# An antibody Fv against a Bacillus helix-turn-helix regulator

The target's N-terminal methionine lies where the antibody's heavy and light chains meet, touched by both. It begins a short strand that pairs with CDR-H3, beside a helix bearing leucines and basic residues. The target is a helix-turn-helix transcriptional regulator from Bacillus, possibly a single domain of it. All structures and binding effects here come from prediction, not measurement.

Target sequence: MEIDLSNLSLGEKLRLKRRLGNLSQVQLCLELGLSHTDVPVISQIENGHIEKLPKKFVEPINKYLDIKE

Starting Fv: VH: QVQLQESGPGLVKPSETLSLTCTVSGGSVDIGGLAWGWIRQPPGKGLEWIGSIILLDIAYYNPSLKSRVTISVDTSKNQFSLKMNSMTAADTAVYYCARQTIEILSPGFRISITNFDYWGQGTLVTVSS VL: QSALTQPPSVSGAPGQRVAISCTGSSAQIGKGNYAHWYQQLPRTAPKLLIYGNDKRPSGVPDRFSGSQSGTSASLVITGLQPEDEADYFCQSSDSSLNMLVFGTGTKVTVL

The two are predicted to dock like this:
Amino acid sequence: MEIDLSNLSLGEKLRLKRRLGNLSQVQLCLELGLSHTDVPVISQIENGHIEKLPKKFVEPINKYLDIKE
Amino acid sequence: QVQLQESGPGLVKPSETLSLTCTVSGGSVDIGGLAWGWIRQPPGKGLEWIGSIILLDIAYYNPSLKSRVTISVDTSKNQFSLKMNSMTAADTAVYYCARQTIEILSPGFRISITNFDYWGQGTLVTVSS
Amino acid sequence: QSALTQPPSVSGAPGQRVAISCTGSSAQIGKGNYAHWYQQLPRTAPKLLIYGNDKRPSGVPDRFSGSQSGTSASLVITGLQPEDEADYFCQSSDSSLNMLVFGTGTKVTVL
């Protein structure tokens, strides 16, 4: 059964894909080519506490979520 | 090895609410990539999907049952539950809990809930006046 | 009412081959809607037998095989054994109704 989740926020999509892949936030940082010291920022992104994505995170996150733009 | 066990009343009066619980052992209900489902089988008849829940709180239901069904998860007890309102004689069946897998589909951020790889033993629920 | 269609029964002698069909609409089988199969021994829960049209879980004998073509799926049992006497259900999804659907079930009798 296919379910379309394209209407989720960026943070919700990031958390959902991470959780479905059974990754910790540390493991996600490593998969994105980021540092373990970036975990607090990843947590803020996932929880919707960031209005604008910091430049360092834009391309890695868009690539991970398969977002074209 | 994961095991699932249904528990709840075997007899429900018409118009009352059925409450069933599935206890998961040998694994966690709080694992990503898994879904948790309820299926029923009237005596001598086929299988009917009731609903499934993912990520602890996102539930999908058979459209014919949606108005009277709720599925929920209790991570502290490692359980998931079925609540079905307004029971009738037509709801008499064996009720199964089962585990499912989730696949992420590309592109467009879609997911797929698939087959039932582990089943509980089933519990008979009779609706009788 | 949106059940996949299966024959009510099939039979075979020990050692023979039996096949069970599972037929649906184009919204139910094919185009990314994969067929799965379950064995239900008398008075027991269903057990996953075949998934993703043709894959066997660990512990399922290779005499069980599945296939899909068009809007139909098939389960084949070769070398039929007395312990294969059971009910068999196919399962897929219905992409038009956004639900999971089971087949009507087939009783396999070993003569």
């Amino acid at each position: 059964m296919e379910i379309d989740l394209s209407n989720l926020s960026l943070g919700e999509k990031l958390r959902l894909k991470r959780r479905l892949g059974n990754l910790s936030q540390v493991q996600l940082c490593l998969e994105l080519g980021l540092s373990h010291t970036d975990v607090p920022v990843i947590s803020q992104i996932e929880n919707g506490h960031i209005e604008k994505l910091p430049k360092k995170f834009v391309e890695p996150i868009n690539k991970y979520l398969d977002i074209k733009e | 090895q994961v095991q699932l066990q249904e528990s709840g009343p075997g007899l429900v009066k018409p118009s009352e609410t059925l409450s069933l619980t599935c206890t998961v052992s040998g694994g966690s209900v709080d694992i990503g990539g898994l879904a948790w489902g309820w299926i029923r089988q009237p005596p001598g008849k086929g299988l009917e999907w009731i609903g499934s829940i993912i990520l602890l709180d996102i539930a999908y239901y058979n459209p014919s049952l949606k108005s009277r069904v709720t599925i929920s998860v209790d991570t502290s007890k490692n359980q998931f539950s079925l609540k079905m309102n307004s029971m009738t004689a037509a709801d008499t069946a064996v009720y199964y809990c089962a585990r499912q897998t989730i696949e992420i589909l590309s592109p467009g951020f879609r997911i797929s809930i698939t087959n039932f790889d582990y089943w509980g033993q089933g519990t008979l629920v009779t609706v009788s006046s | 009412q949106s059940a996949l269609t299966q024959p009510p029964s099939v039979s075979g002698a020990p050692g023979q081959r039996v096949a069970i069909s599972c037929t649906g609409s184009s919204a139910q089988i094919g185009k990314g809607n994969y067929a799965h199969w379950y064995q239900q021994l008398p008075r027991t829960a269903p057990k996953l037998l075949i998934y993703g049209n043709d894959k066997r879980p660990s512990g399922v004998p290779d005499r069980f095989s599945g296939s899909q073509s068009g809007t139909s799926a098939s389960l084949v049992i070769t070398g039929l054994q007395p312990e294969d006497e059971a009910d068999y259900f196919c399962q897929s999804s219905d992409s038009s109704l956004n639900m999971l659907v089971f087949g009507t079930g087939t009783k396999v009798t070993v003569l």

Numbering is sequential along each chain. H: and L: mark the antibody's heavy and light chains, and target residues have no prefix. Each mutant is compared with its parent, the best design up to that point.

## CDR-H3 and the target's N-terminus

H:I113V shortens a CDR-H3 residue that pairs its backbone with M1 and packs against I3. Predicted binding under this substitution is impaired, and the parent stays. Valine keeps the backbone hydrogen bond but no longer reaches I3, so lost hydrophobic contact is the likely cost.

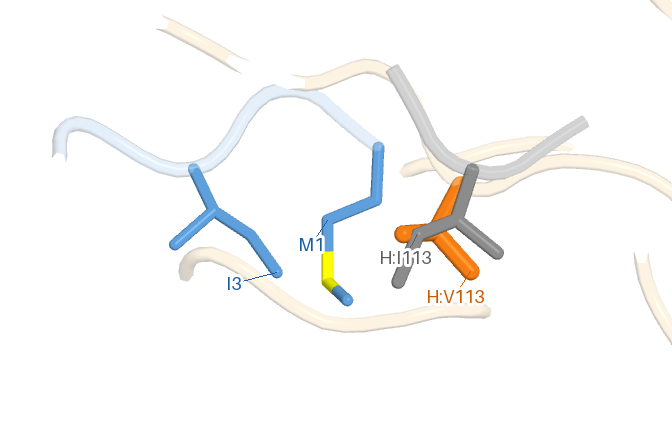
H:I113V beside M1 and I3, with the old side chain gray, the new one orange and target residues blue. Only one of the repeated predictions is pictured each time, with dashes for its possible hydrogen bonds; a bond that most other predictions lack is treated as absent in the text.

H:G108H + L:N98L changes a CDR-H3 glycine that grazes D4 and S6 and a CDR-L3 asparagine that grazes M1 and E2. Modelled affinity holds steady, and neither is kept. The histidine packs against D66 and hydrogen-bonds to it, while the leucine rests on M1. These contacts do not explain the flat result.

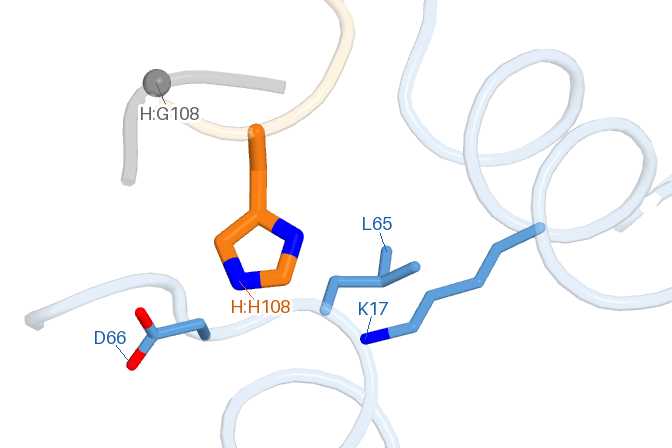
H:G108H with K17, L65 and D66.

H:I113F puts an aromatic ring in place of the isoleucine that pairs with M1 and touches I3. Computed affinity relative to the parent is maintained, so isoleucine stays. Phenylalanine keeps the backbone bond and covers M1 and I3. L:N98 also settles against M1, but H:I111 loses I3. Alongside the valine result, this suggests that the position needs enough reach to touch I3, with no reward for further bulk.

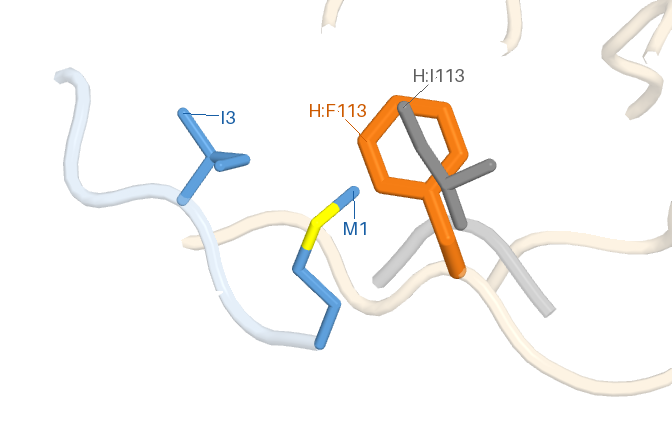
H:I113F with M1 and I3.

## The loops around CDR-H3

H:I31N + H:I58M replaces isoleucines in CDR-H1 and CDR-H2, neither in steady contact with the target. Predicted binding afterwards is stronger, and this mutant becomes the parent. The asparagine hydrogen-bonds to N22 and the methionine brushes L16. H:L55 gains a backbone hydrogen bond to R19, while H:D30 loses its salt bridge there. An amide plausibly suits the polar N22, but the credit cannot be divided between the substitutions.

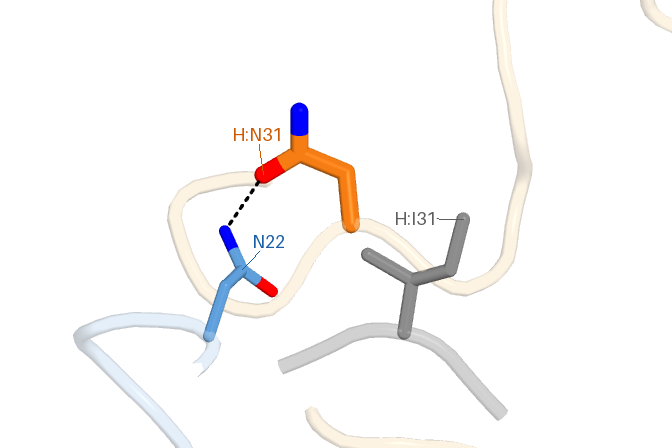
H:I31N with N22.

H:G33N + H:Y60F alters a CDR-H1 glycine lightly touching L20 and N22 and a CDR-H2 tyrosine packed against M1 and I3. Binding is predicted to be preserved, and the parent stands. The asparagine only skims L20, G21 and N22, and phenylalanine keeps the tyrosine's contacts, so the interface changes little.

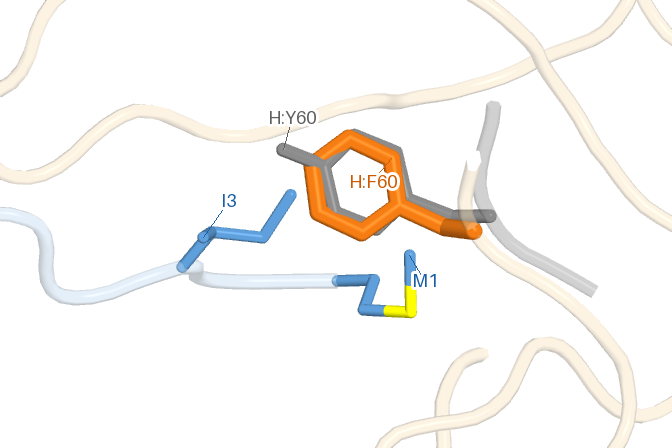
H:Y60F with M1 and I3.

With H:I102L + L:N98F, the changes fall on a CDR-H3 isoleucine resting on L20 and the asparagine at the edge of M1 and E2. Expected affinity holds steady, and both are set aside. Leucine still covers L20, and phenylalanine packs against M1 and I3. As in the mutant carrying L:N98L, added hydrophobic contact here brings no evident net benefit.

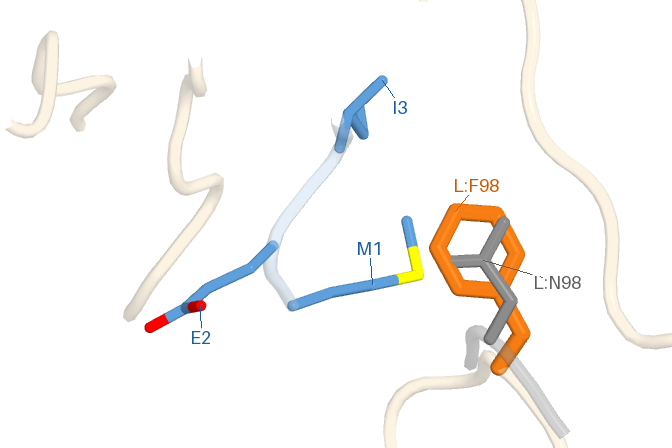
L:N98F with M1, E2 and I3.

## The strand pairing

H:S112L + L:N98Q replaces a CDR-H3 serine and the same asparagine, both only just touching M1 and E2. Computed affinity increases over the parent's, and both are carried forward. Leucine packs against M1 and E2, and the longer glutamine hydrogen-bonds to the E2 backbone. H:S106 also gains a hydrogen bond to D66, and H:R110 packs against E2. A snugger fit around the strand's tip probably helps, though neither substitution is tested alone.

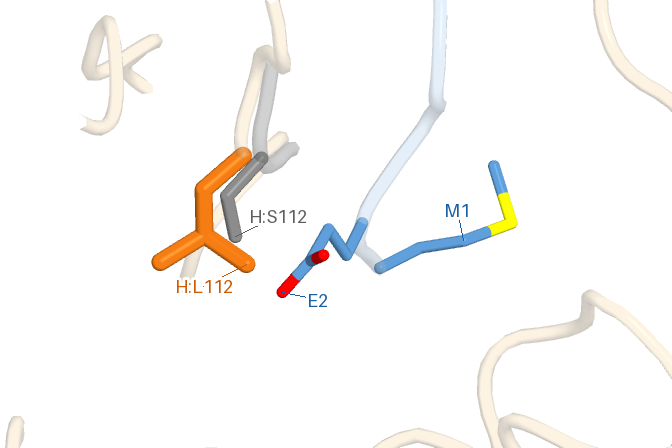
H:S112L with M1 and E2.

H:I111V + H:L112H changes adjacent CDR-H3 residues: the isoleucine pairs its backbone with I3 and packs against I3 and L5, and the leucine covers M1 and E2. Modelled binding is weaker, so the parent stays. Valine retains the backbone bond but loses its packing, while histidine still contacts M1 and E2. Hydrogen bonds from H:S106 to D66 and between the H:F109 and S6 backbones disappear, though L:S93 gains one to the M1 backbone. The lost packing echoes H:I113V, but the histidine may share responsibility.

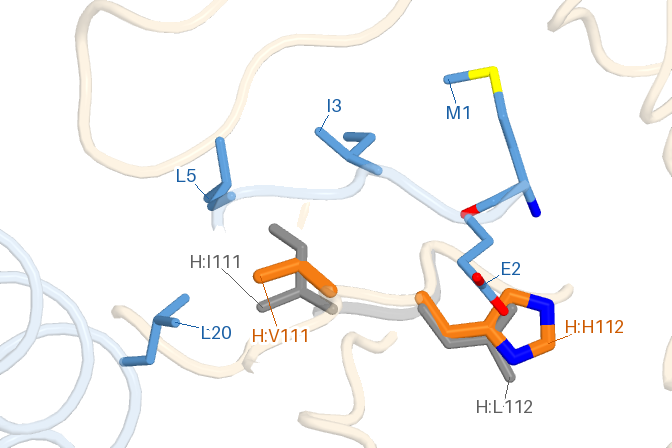
H:I111V + H:L112H with M1, E2, I3, L5 and L20.

## The helix face and N22

H:L55V trims a CDR-H2 leucine that lies across L16, R19 and L20 and makes a backbone hydrogen bond to R19. Predicted binding is improved, giving a new parent. Valine packs only against R19, but H:D30 recovers its salt bridge and adds a backbone hydrogen bond to that arginine, and H:L56 packs against R15. The smaller side chain probably lets its neighbours settle against the helix.

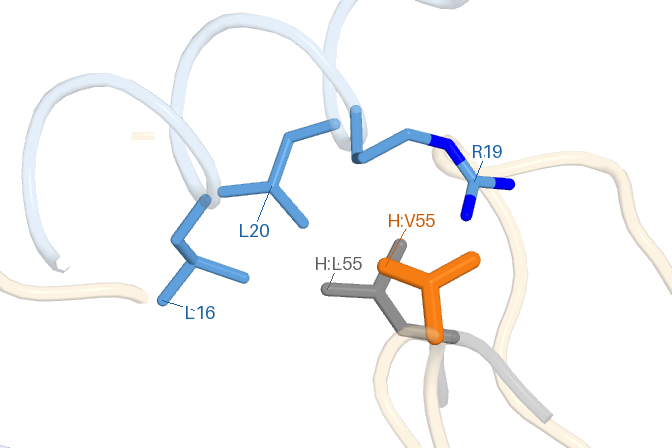
H:L55V with L16, R19 and L20.

Through H:I104L, a CDR-H3 residue touching K17 and L20 changes its branching. Modelled affinity holds steady, and isoleucine is retained. Leucine keeps K17 and lets go of L20, while H:M58 picks up L5, perhaps an even trade.

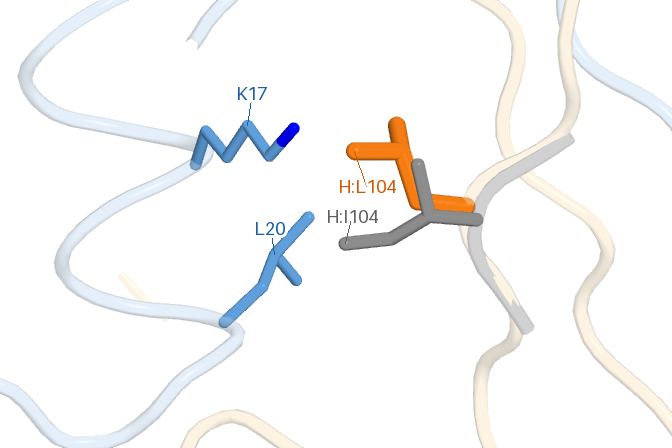
H:I104L with K17 and L20.

H:G32N adds a side chain to a CDR-H1 glycine whose backbone hydrogen-bonds to N22. Computed affinity decreases sharply, and the parent is kept. The asparagine packs against R19, L20 and N22 and hydrogen-bonds to N22 and the R19 backbone. H:V55 gains L20 and H:M58 gains L5, but H:N31 loses its bond to N22. The contacts alone hardly explain so large a drop; glycine may permit a loop shape or close approach that asparagine strains.

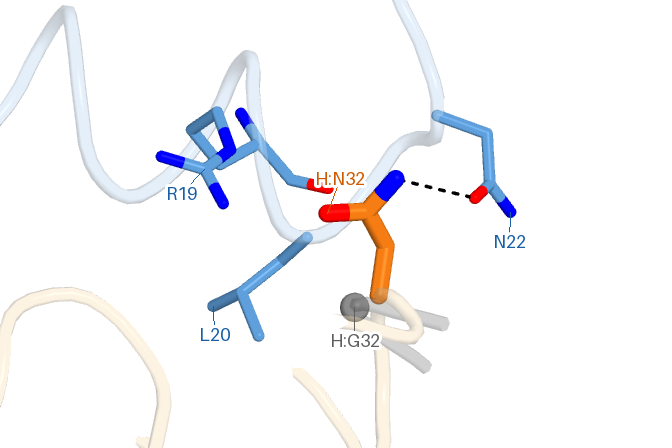
H:G32N with R19, L20 and N22.

## The pocket around M1

H:Q100G + L:L100Q changes a CDR-H3 glutamine with no steady target contact and a CDR-L3 leucine packed against M1. Predicted binding is about the same, and neither is adopted. The glycine also stays clear of the target, and the new glutamine only brushes M1. L:S93 hydrogen-bonds to the M1 backbone and H:M58 touches L5, possibly compensating.

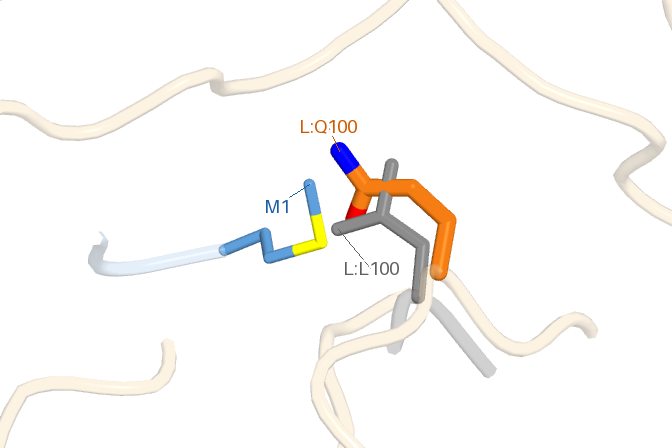
L:L100Q with M1.

H:Y60F, now alone, removes the hydroxyl from the ring against M1 and I3. Modelled binding is preserved, and tyrosine stays. Both contacts persist, suggesting that the hydroxyl contributes little.

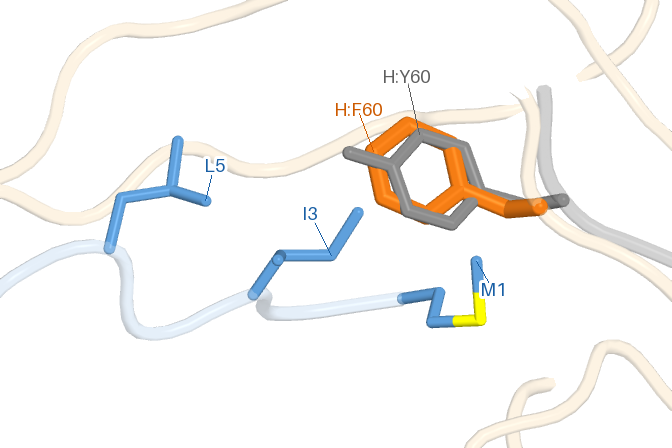
H:Y60F with M1, I3 and L5.

H:Y60F + L:S93A combines that substitution with one at a CDR-L3 serine packed against M1. Expected affinity holds steady, leaving the parent in place. The ring keeps I3 but loses M1, alanine still touches M1, and H:M58 gains L5. Neither hydroxyl appears essential.

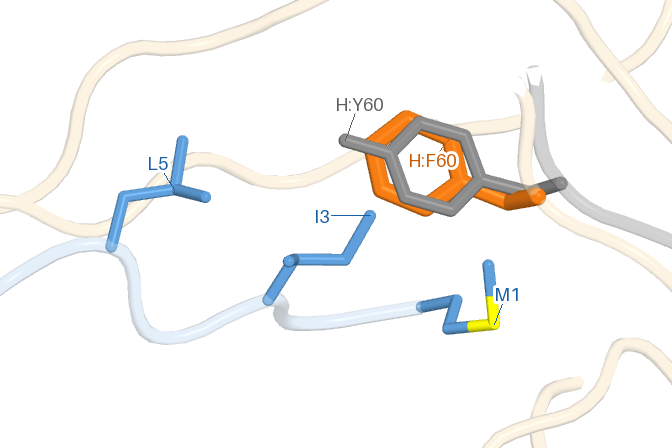
H:Y60F with M1, I3 and L5.

L:L100Q by itself makes the leucine against M1 polar. Computed affinity is maintained, and leucine is retained. Glutamine again makes only light contact, L:S93 bonds to the M1 backbone, and H:S106 loses its bond to D66. Neither the leucine's packing nor the D66 bond seems decisive.

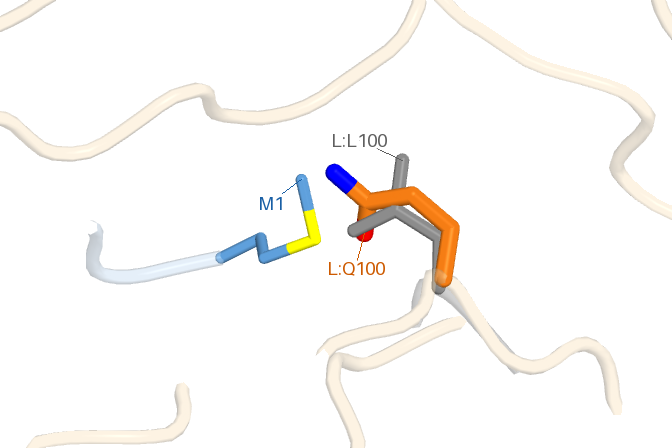
L:L100Q with M1.

## The whole interface

The best design carries H:I31N + H:L55V + H:I58M + H:S112L + L:N98Q. It is predicted to bind far better than the starting Fv, with a confidently modelled interface.

Final Fv: VH: QVQLQESGPGLVKPSETLSLTCTVSGGSVDNGGLAWGWIRQPPGKGLEWIGSIIVLDMAYYNPSLKSRVTISVDTSKNQFSLKMNSMTAADTAVYYCARQTIEILSPGFRILITNFDYWGQGTLVTVSS VL: QSALTQPPSVSGAPGQRVAISCTGSSAQIGKGNYAHWYQQLPRTAPKLLIYGNDKRPSGVPDRFSGSQSGTSASLVITGLQPEDEADYFCQSSDSSLQMLVFGTGTKVTVL

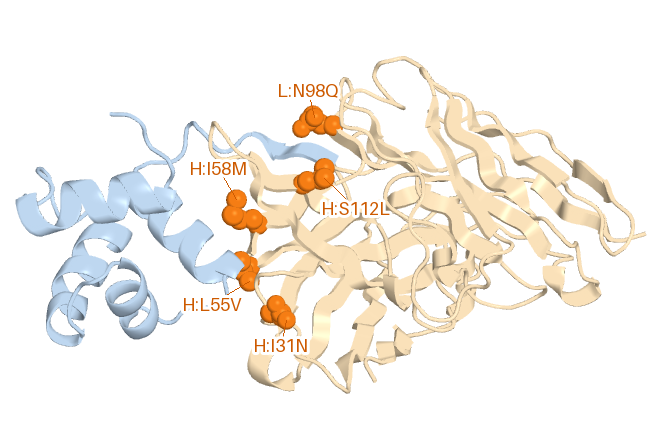
The final complex, with the target pale blue, the binder pale orange and side chains that differ from the start as orange spheres.

The predictions favor a CDR-H3 that pairs with the target's strand, with the backbones of H:I113, H:I111 and H:F109 bonded to M1, I3 and L5. Heavy positions 111 and 113 appear to need hydrophobic side chains long enough to pack against that strand. H:F109 spans L5 and the helix, and H:R110 forms a salt bridge with E2. Around M1 and E2, H:L112 and L:Q98 are favored as a pair, while heavy position 60 accepts either tyrosine or phenylalanine and light positions 93 and 100 tolerate the changes tried.

On the helix side, the models favor aliphatic residues at heavy positions 102 and 104, and a compact valine at 55 with H:D30 engaging R19. They also favor H:N31 facing N22, introduced together with H:M58 beside L16. They argue against shortening the strand's isoleucines to valine, replacing H:G32 with asparagine, or assuming that more contacts mean higher predicted affinity.